The target is a NIPSNAP domain-containing protein from Roseobacteraceae.

Target sequence: MITCFLKYEIDPAKVADFEIYAKAWIHNINCMGGTHHGYWLPSEGPSDLAWCAFSFPSLADYETYRVEMETDPGCIAAYDHSERTKCIRRWDRHFTRPVLTGESPADLGLM

Starting minibinder: SEEEARERFDRLIGDDGPEASAVMREYRRTGRLPGPLSPAVIEVLREAAELASGRAAERIERVLELAAR

This is the structural model for those sequences.
């Protein structure tokens, strides 16, 4: 399993447009073989930073998703929305290996 | 208009969006449709083709042609 983290730099005057974009991508990824973990929008702190994370079973599955998104109606709609509103200024993408479950130190053999 | 763009967005993301997405995935993987397409799915695909460019638009239009048979 791999998890992609994105950091977005957004236009602070267009957070409402960005939220529409975010909701669309949560839907799109959940429908296309991924698991979306959500978006985090500005609250306290910088007014122009947002974050999201989503996972796929493998990099191969992620690559298939990248090809399929090109003709996916929901992905096309989300891209068109961001293009019209200019709510996103730039973004960074980071691929990670997730650890999503905890164990007691005793069960891990640390005690 | 802005209202028309928002209504189109809502249709593309709405209840028929997932089925239209599955149709496009099936076509890409097999070259075939999964079966007859509902009028609502056809409308989603039509609107997506209008927003798409280049080869993406051509592929969606090909699906619409197949659905018309």

All structures and binding changes here were predicted by computer, and none was measured.

## Design 1: R28K

The binder's Arg28, in helix 2, lay against target Val67 and Glu68 and formed a salt bridge with the latter. The predicted binding call for R28K was a loss, so the starting design remained the current lead.

The variant could not be placed reliably on the target. Lysine keeps the charge, so arginine's longer reach or extra hydrogen-bond donors may have mattered.

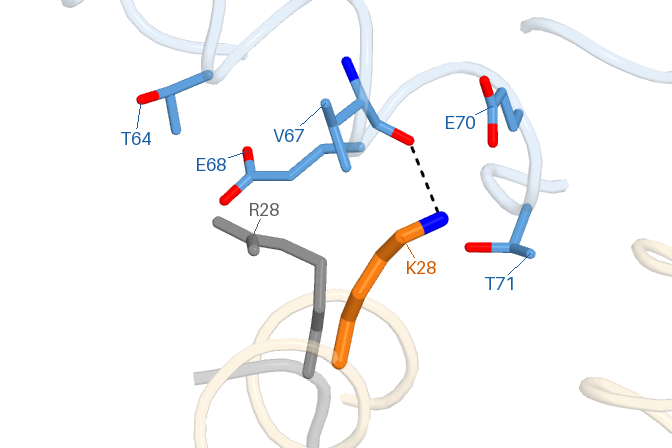
R28K near target Val67, Glu68 and Thr71, with the old side chain gray, the new one orange and target residues blue. Throughout, dashed lines are the polar contacts of just the one model drawn; the text goes by what most predictions agree on, which may be fewer bonds.

## Design 2: D16A+R59I

The binder's Asp16 had no steady target contact, while Arg59 in helix 4 rested on target Thr71. My read on this prediction was a probable gain in affinity, and both changes entered the current lead.

Ala16 stayed off the target, and Ile59 kept the Thr71 contact. Binder Arg28 traded its Glu68 contacts for hydrogen bonds to target Thr71 and the Val67 backbone, while binder Ile13 eased away from target Gly74. Isoleucine may suit threonine's methyl group, though neither change was tested alone.

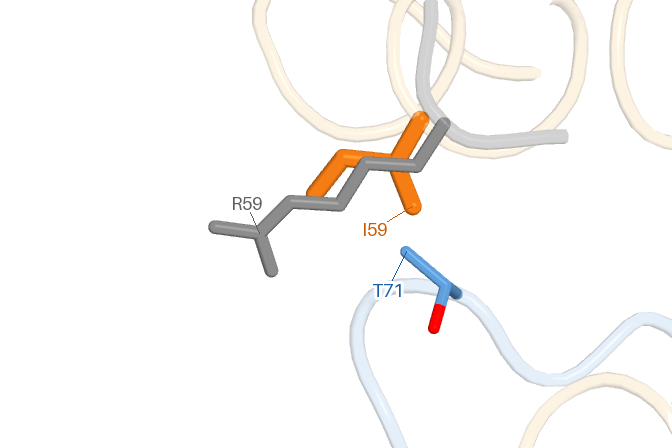
R59I beside target Thr71.

## Design 3: A5S+R25G

Ala5 in binder helix 1 touched target Arg84, and Arg25 in helix 2 leaned on target Glu68. The binder with A5S+R25G was predicted to underperform the current lead by a wide margin.

Neither new residue held a steady contact, and binder Arg28 lost its hydrogen bond to target Val67. Glycine removes the side chain and tends to loosen helices, while serine makes a small nonpolar contact polar. Either could have contributed.

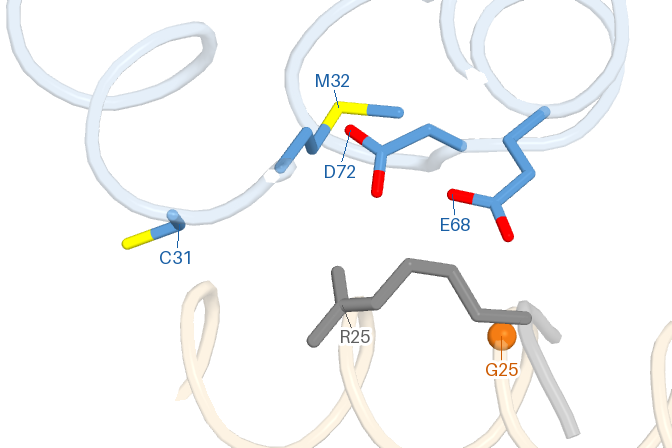
R25G with target Cys31, Met32, Glu68 and Asp72.

## Design 4: R6E+R25M

The binder's Arg6 formed a salt bridge with target Asp17, and Arg25 lay along target Glu68. In the modelled complex, R6E+R25M was strongly affinity-reducing.

No dependable bound structure emerged. The changes removed positive charges near two target acids, and glutamate at position 6 might also have repelled Asp17.

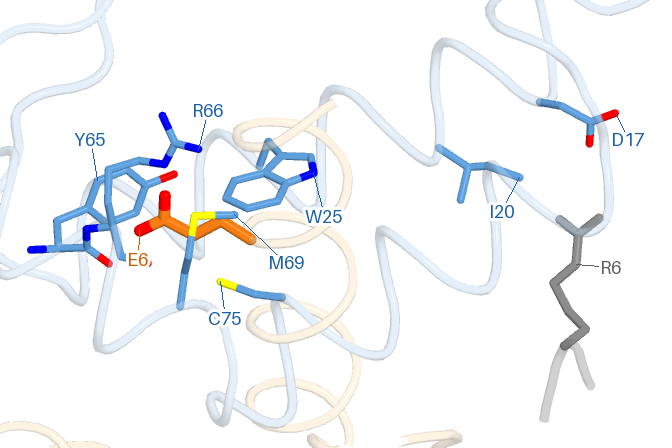
R6E overlaid on the earlier design's pose, with target Asp17 and Ile20.

## Design 5: R6E+I59R

This design replaced the binder's Arg6, the partner of target Asp17, and returned Ile59, which touched target Thr71, to arginine. The computed call was a large loss.

The binding geometry was again uncertain. Since the starting design had accommodated Arg59, I suspected the charge reversal shared with design 4, but R6E was never isolated.

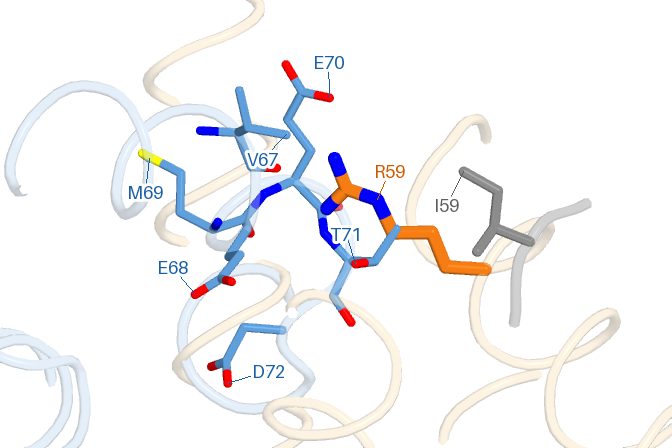
I59R overlaid on the earlier design's pose, near target Glu70, Thr71 and Asp72.

## Design 6: A56T

Ala56 in binder helix 4 only grazed target Glu70 and Thr71. I read the prediction for A56T as a probable steep drop in affinity.

Thr56 made firmer contact with target Thr71, but binder Arg28 lost its hydrogen bond to the target's Val67 backbone and moved against Glu68. Threonine branches close to the backbone, which is awkward in a helix and may have nudged the interface out of position.

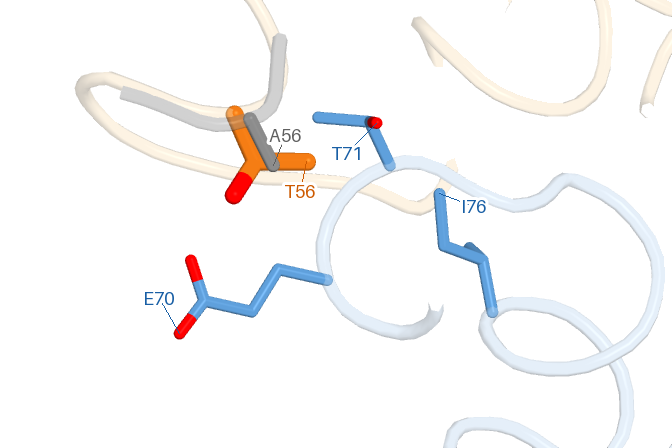
A56T with target Glu70, Thr71 and Ile76.

## Design 7: I59A+I60L

The binder's Ile59 and Ile60 both pressed against target Thr71. With I59A+I60L, the binder was expected to fall far short of the current lead.

Both replacements only brushed Thr71, with Leu60 also skimming target Ile76. Binder Arg28 still lay against the target but lost both hydrogen bonds. Shrinking one side chain and reshaping its neighbor probably loosened the fit around Thr71.

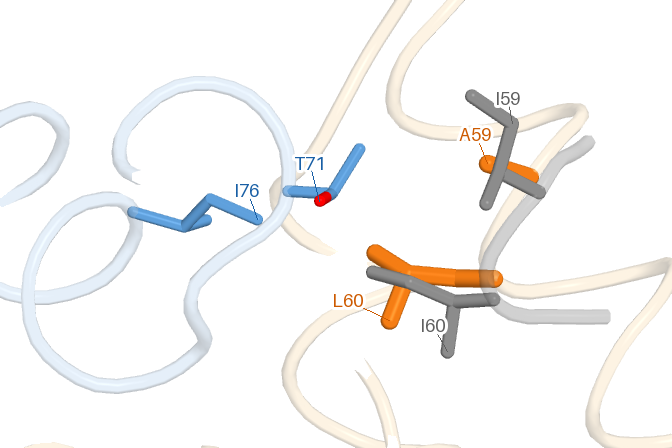
I59A+I60L with target Thr71 and Ile76.

## Design 8: R29H+A48Y

The binder's Arg29 made marginal contact with target Glu68, and Ala48 in helix 3 sat on target Pro73. For the predicted complex, this pair was heavily affinity-reducing.

The variant had no trustworthy placement. A tyrosine ring may not fit where a methyl group met proline, although losing arginine's charge near Glu68 could also have hurt.

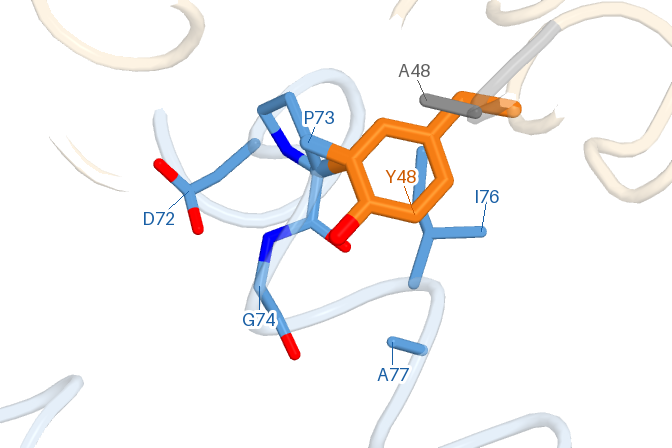
A48Y with target Pro73, Ile76 and Ala77.

## Design 9: L51A

Leu51 in binder helix 3 covered target Ile76 and Asp80. The predicted call for L51A was a major loss.

The bound arrangement became uncertain with this change alone. Alanine is comfortable in helices, so the likelier problem was losing leucine's hydrophobic reach to the target.

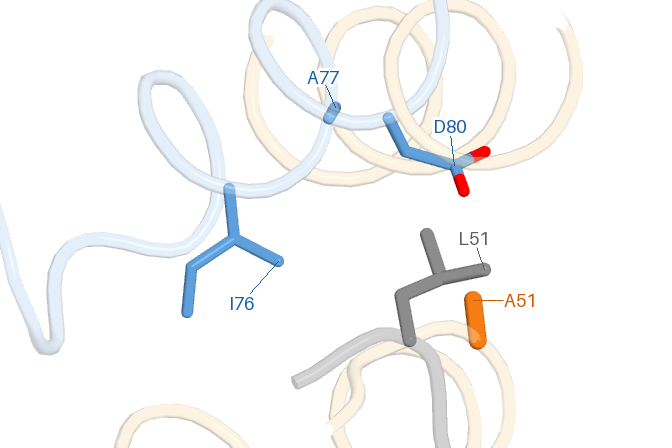
L51A overlaid on the earlier design's pose, with target Ile76, Ala77 and Asp80.

## Design 10: L12H+R25K

The binder's Leu12 in helix 1 touched target Ala77, and Arg25 touched target Glu68. My read on the modelled variant was probably much weaker affinity.

Both new residues kept those partners, and binder Arg28 added contact with target Val67, so the contacts did not explain the result. Polar histidine may have been a poorer match for alanine, or lysine an inadequate substitute for arginine.

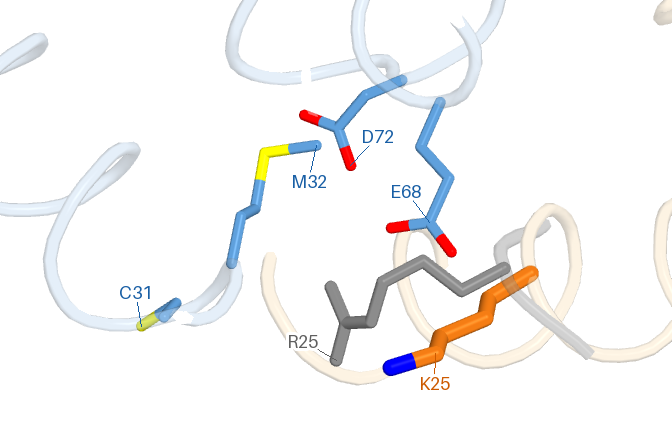
R25K with target Cys31, Met32, Glu68 and Asp72.

## Design 11: A5T

The methyl group of binder Ala5 rested against target Arg84. The binder with A5T was computed to trail the current lead badly.

Thr5 made only glancing contact with target His81 and Arg84. Its hydroxyl and branched shape may have spoiled a close fit or unsettled the start of helix 1.

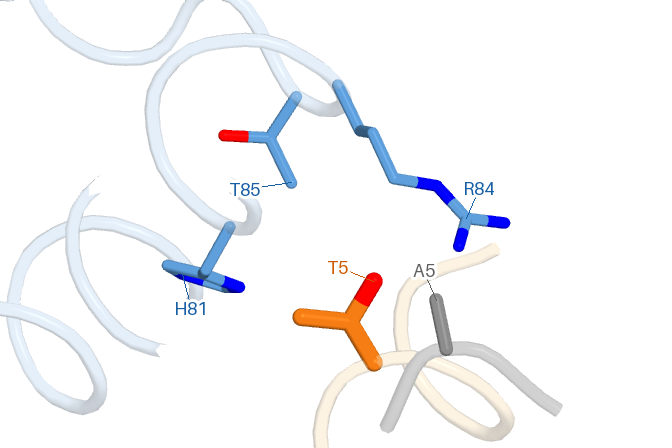
A5T with target His81, Arg84 and Thr85, with the old binder overlaid on the new pose.

## Design 12: I13M

Ile13 in binder helix 1 only just reached target Gly74. In the modelled complex, I13M was affinity-enhancing, and this design became the current lead.

Met13 nestled against target Ala24, His27, Gly74 and Ala77, although binder Ala52 lost contact with target Ile76. Methionine's long, flexible chain probably filled a hollow among those mostly small residues that isoleucine could not reach into.

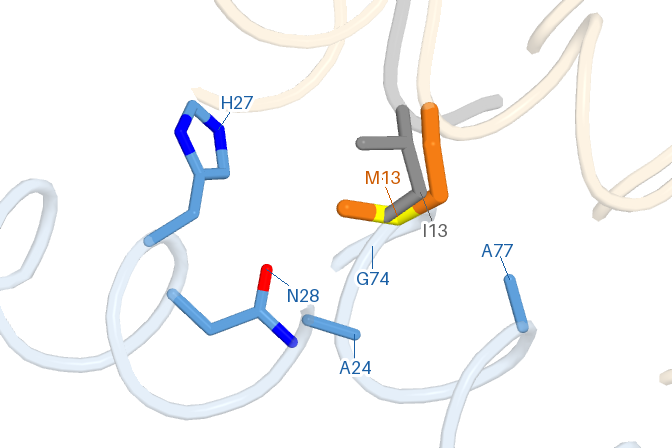
I13M among target Ala24, His27, Gly74 and Ala77.

## Design 13: A5F+F9L

The binder's Ala5 touched target Arg84, while Phe9, one helical turn along, lay against target Ile20, Ala77 and His81. The predicted call for A5F+F9L was a loss.

Phe5 reached both His81 and Arg84, but Leu9 merely skimmed Ile20 and Ala77. Binder Leu51 also slipped off target Ile76, and binder Glu2 approached the like-charged target Asp17. The new ring apparently did not make up for the one removed, though the two effects could not be separated.

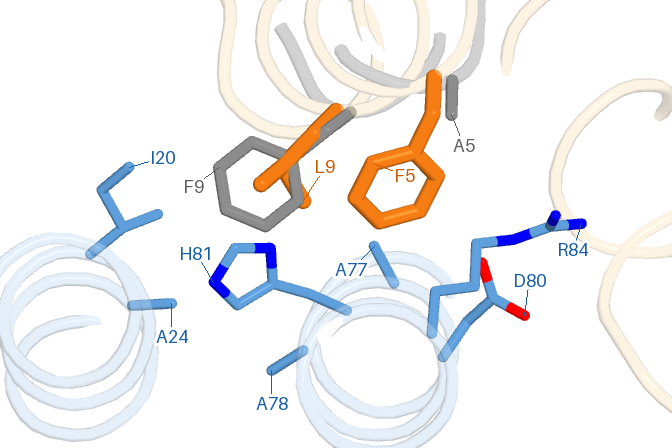
A5F+F9L with target Ile20, Ala77, His81 and Arg84.

## Design 14: A20M

Ala20 in binder helix 2 was in faint contact with target Pro73. I took the prediction for A20M as a probable large fall in affinity.

No reliable complex was obtained. There may have been too little room for methionine beside Pro73, since a light contact need not mean an empty pocket.

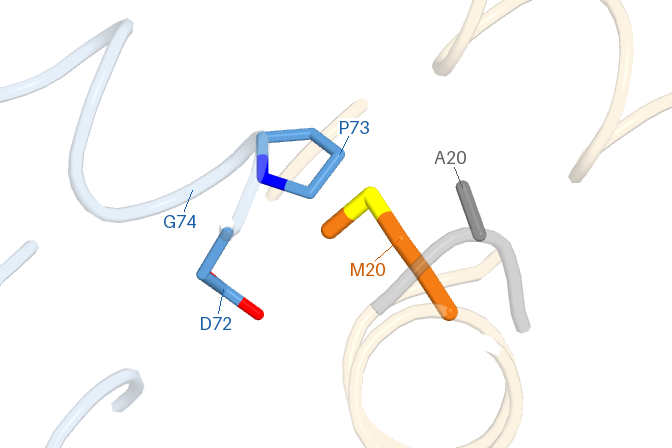
A20M near target Asp72, Pro73 and Gly74.

## Design 15: M24P+R25M

In binder helix 2, Met24 lay on target Pro73 and Arg25 on target Glu68. The binder with M24P+R25M was predicted to bind far less well than the current lead.

Its position on the target was unresolved. Proline lacks a backbone hydrogen-bond donor and probably disrupted this helix, while R25M removed a charge near Glu68. Either could have been costly.

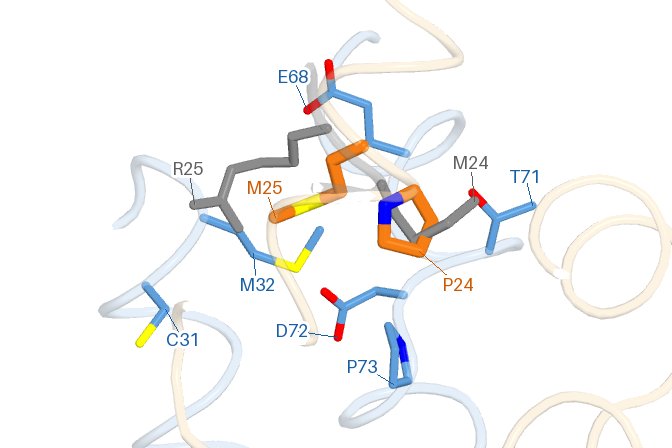
M24P+R25M overlaid on the earlier design's pose, with target Glu68, Thr71 and Pro73.

## Design 16: P18D+A22L

The binder's Pro18, early in helix 2, brushed target His27, and Ala22 had no steady target contact. In the computed complex, P18D+A22L was affinity-enhancing, and both changes joined the current lead.

Asp18 hydrogen-bonded to His27, while Leu22 stayed off the target. Binder Leu12 gained contact with target Pro73, and binder Arg8 formed a salt bridge with target Asp80, despite also nearing the positive Arg84. Aspartate suits both a histidine partner and the start of a helix, but a contribution from Leu22 could not be excluded.

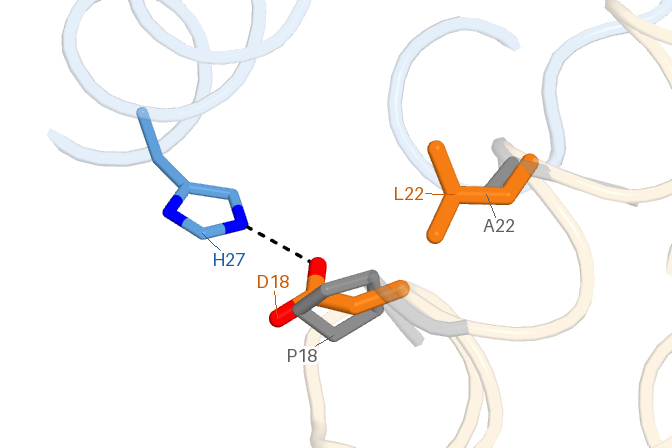
P18D+A22L with target His27.

## Design 17: A56E

The binder's Ala56 still lightly touched target Glu70 and Thr71. The predicted call for A56E was essentially no change, and the current lead kept alanine.

Glu56 lay against both residues, but brought its charge close to Glu70, and binder Met24 lost contact with Thr71. These effects may have cancelled. Tolerance of glutamate suggested that threonine's problem in design 6 had been shape more than size.

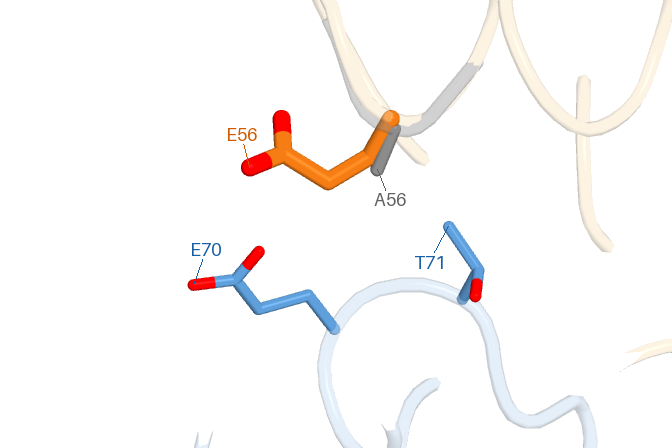
A56E beside target Glu70 and Thr71.

## Design 18: A5N+F9Y

The binder's Ala5 met target Arg84, and Phe9 sat among target Ile20, Ala24, Ala77 and His81. My read on this prediction was probably a severe loss of affinity.

The variant could not be positioned with confidence. Tyrosine may have pushed a hydroxyl into a largely nonpolar site, and asparagine is both polar and a poor helix former. Neither was tested alone.

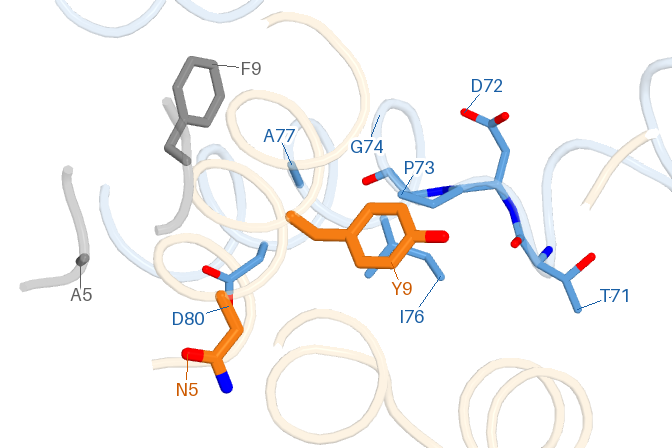
A5N+F9Y overlaid on the earlier design's pose, with target Pro73, Ala77 and Asp80.

## The final design and what the target favored

Design 16 was the best overall, carrying I13M, D16A, P18D, A22L and R59I. It was predicted to bind far better than the start, with a confidently modelled interface.

Final sequence: SEEEARERFDRLMGDAGDEASLVMREYRRTGRLPGPLSPAVIEVLREAAELASGRAAEIIERVLELAAR

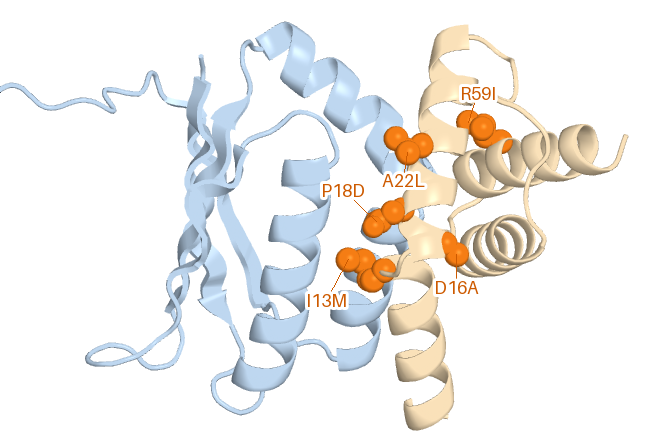
The final complex, with the target pale blue, the binder pale orange and side chains that differ from the start as orange spheres.

The predictions favored hydrophobic coverage of the target's helices. That meant binder Phe9 against Ile20, Ala24, Ala77 and His81, Leu12 over Pro73 and Ala77, and a flexible Met13 reaching His27 and Gly74. Binder Leu51 covered target Ile76 and Asp80, while Met24, Ile59 and Ile60 gathered around target Thr71. The evidence was most direct for Met13 and Leu51, where single changes were tested.

Among polar contacts, they favored binder Arg28 for hydrogen bonds to target Thr71 and the Val67 backbone, and Asp18 facing target His27. Binder Ser21 hydrogen-bonded to target Asp72, and the binder's arginines at 8, 25 and 29 faced target Asp80 or Glu68.

They favored keeping alanine at binder positions 5, 20 and 48, and disfavored threonine at 5 or 56 and lysine at 28. On the weaker evidence of paired changes, they also argued against an acid at binder position 6, replacing Phe9 or Arg25, and putting proline or glycine in the middle of helix 2.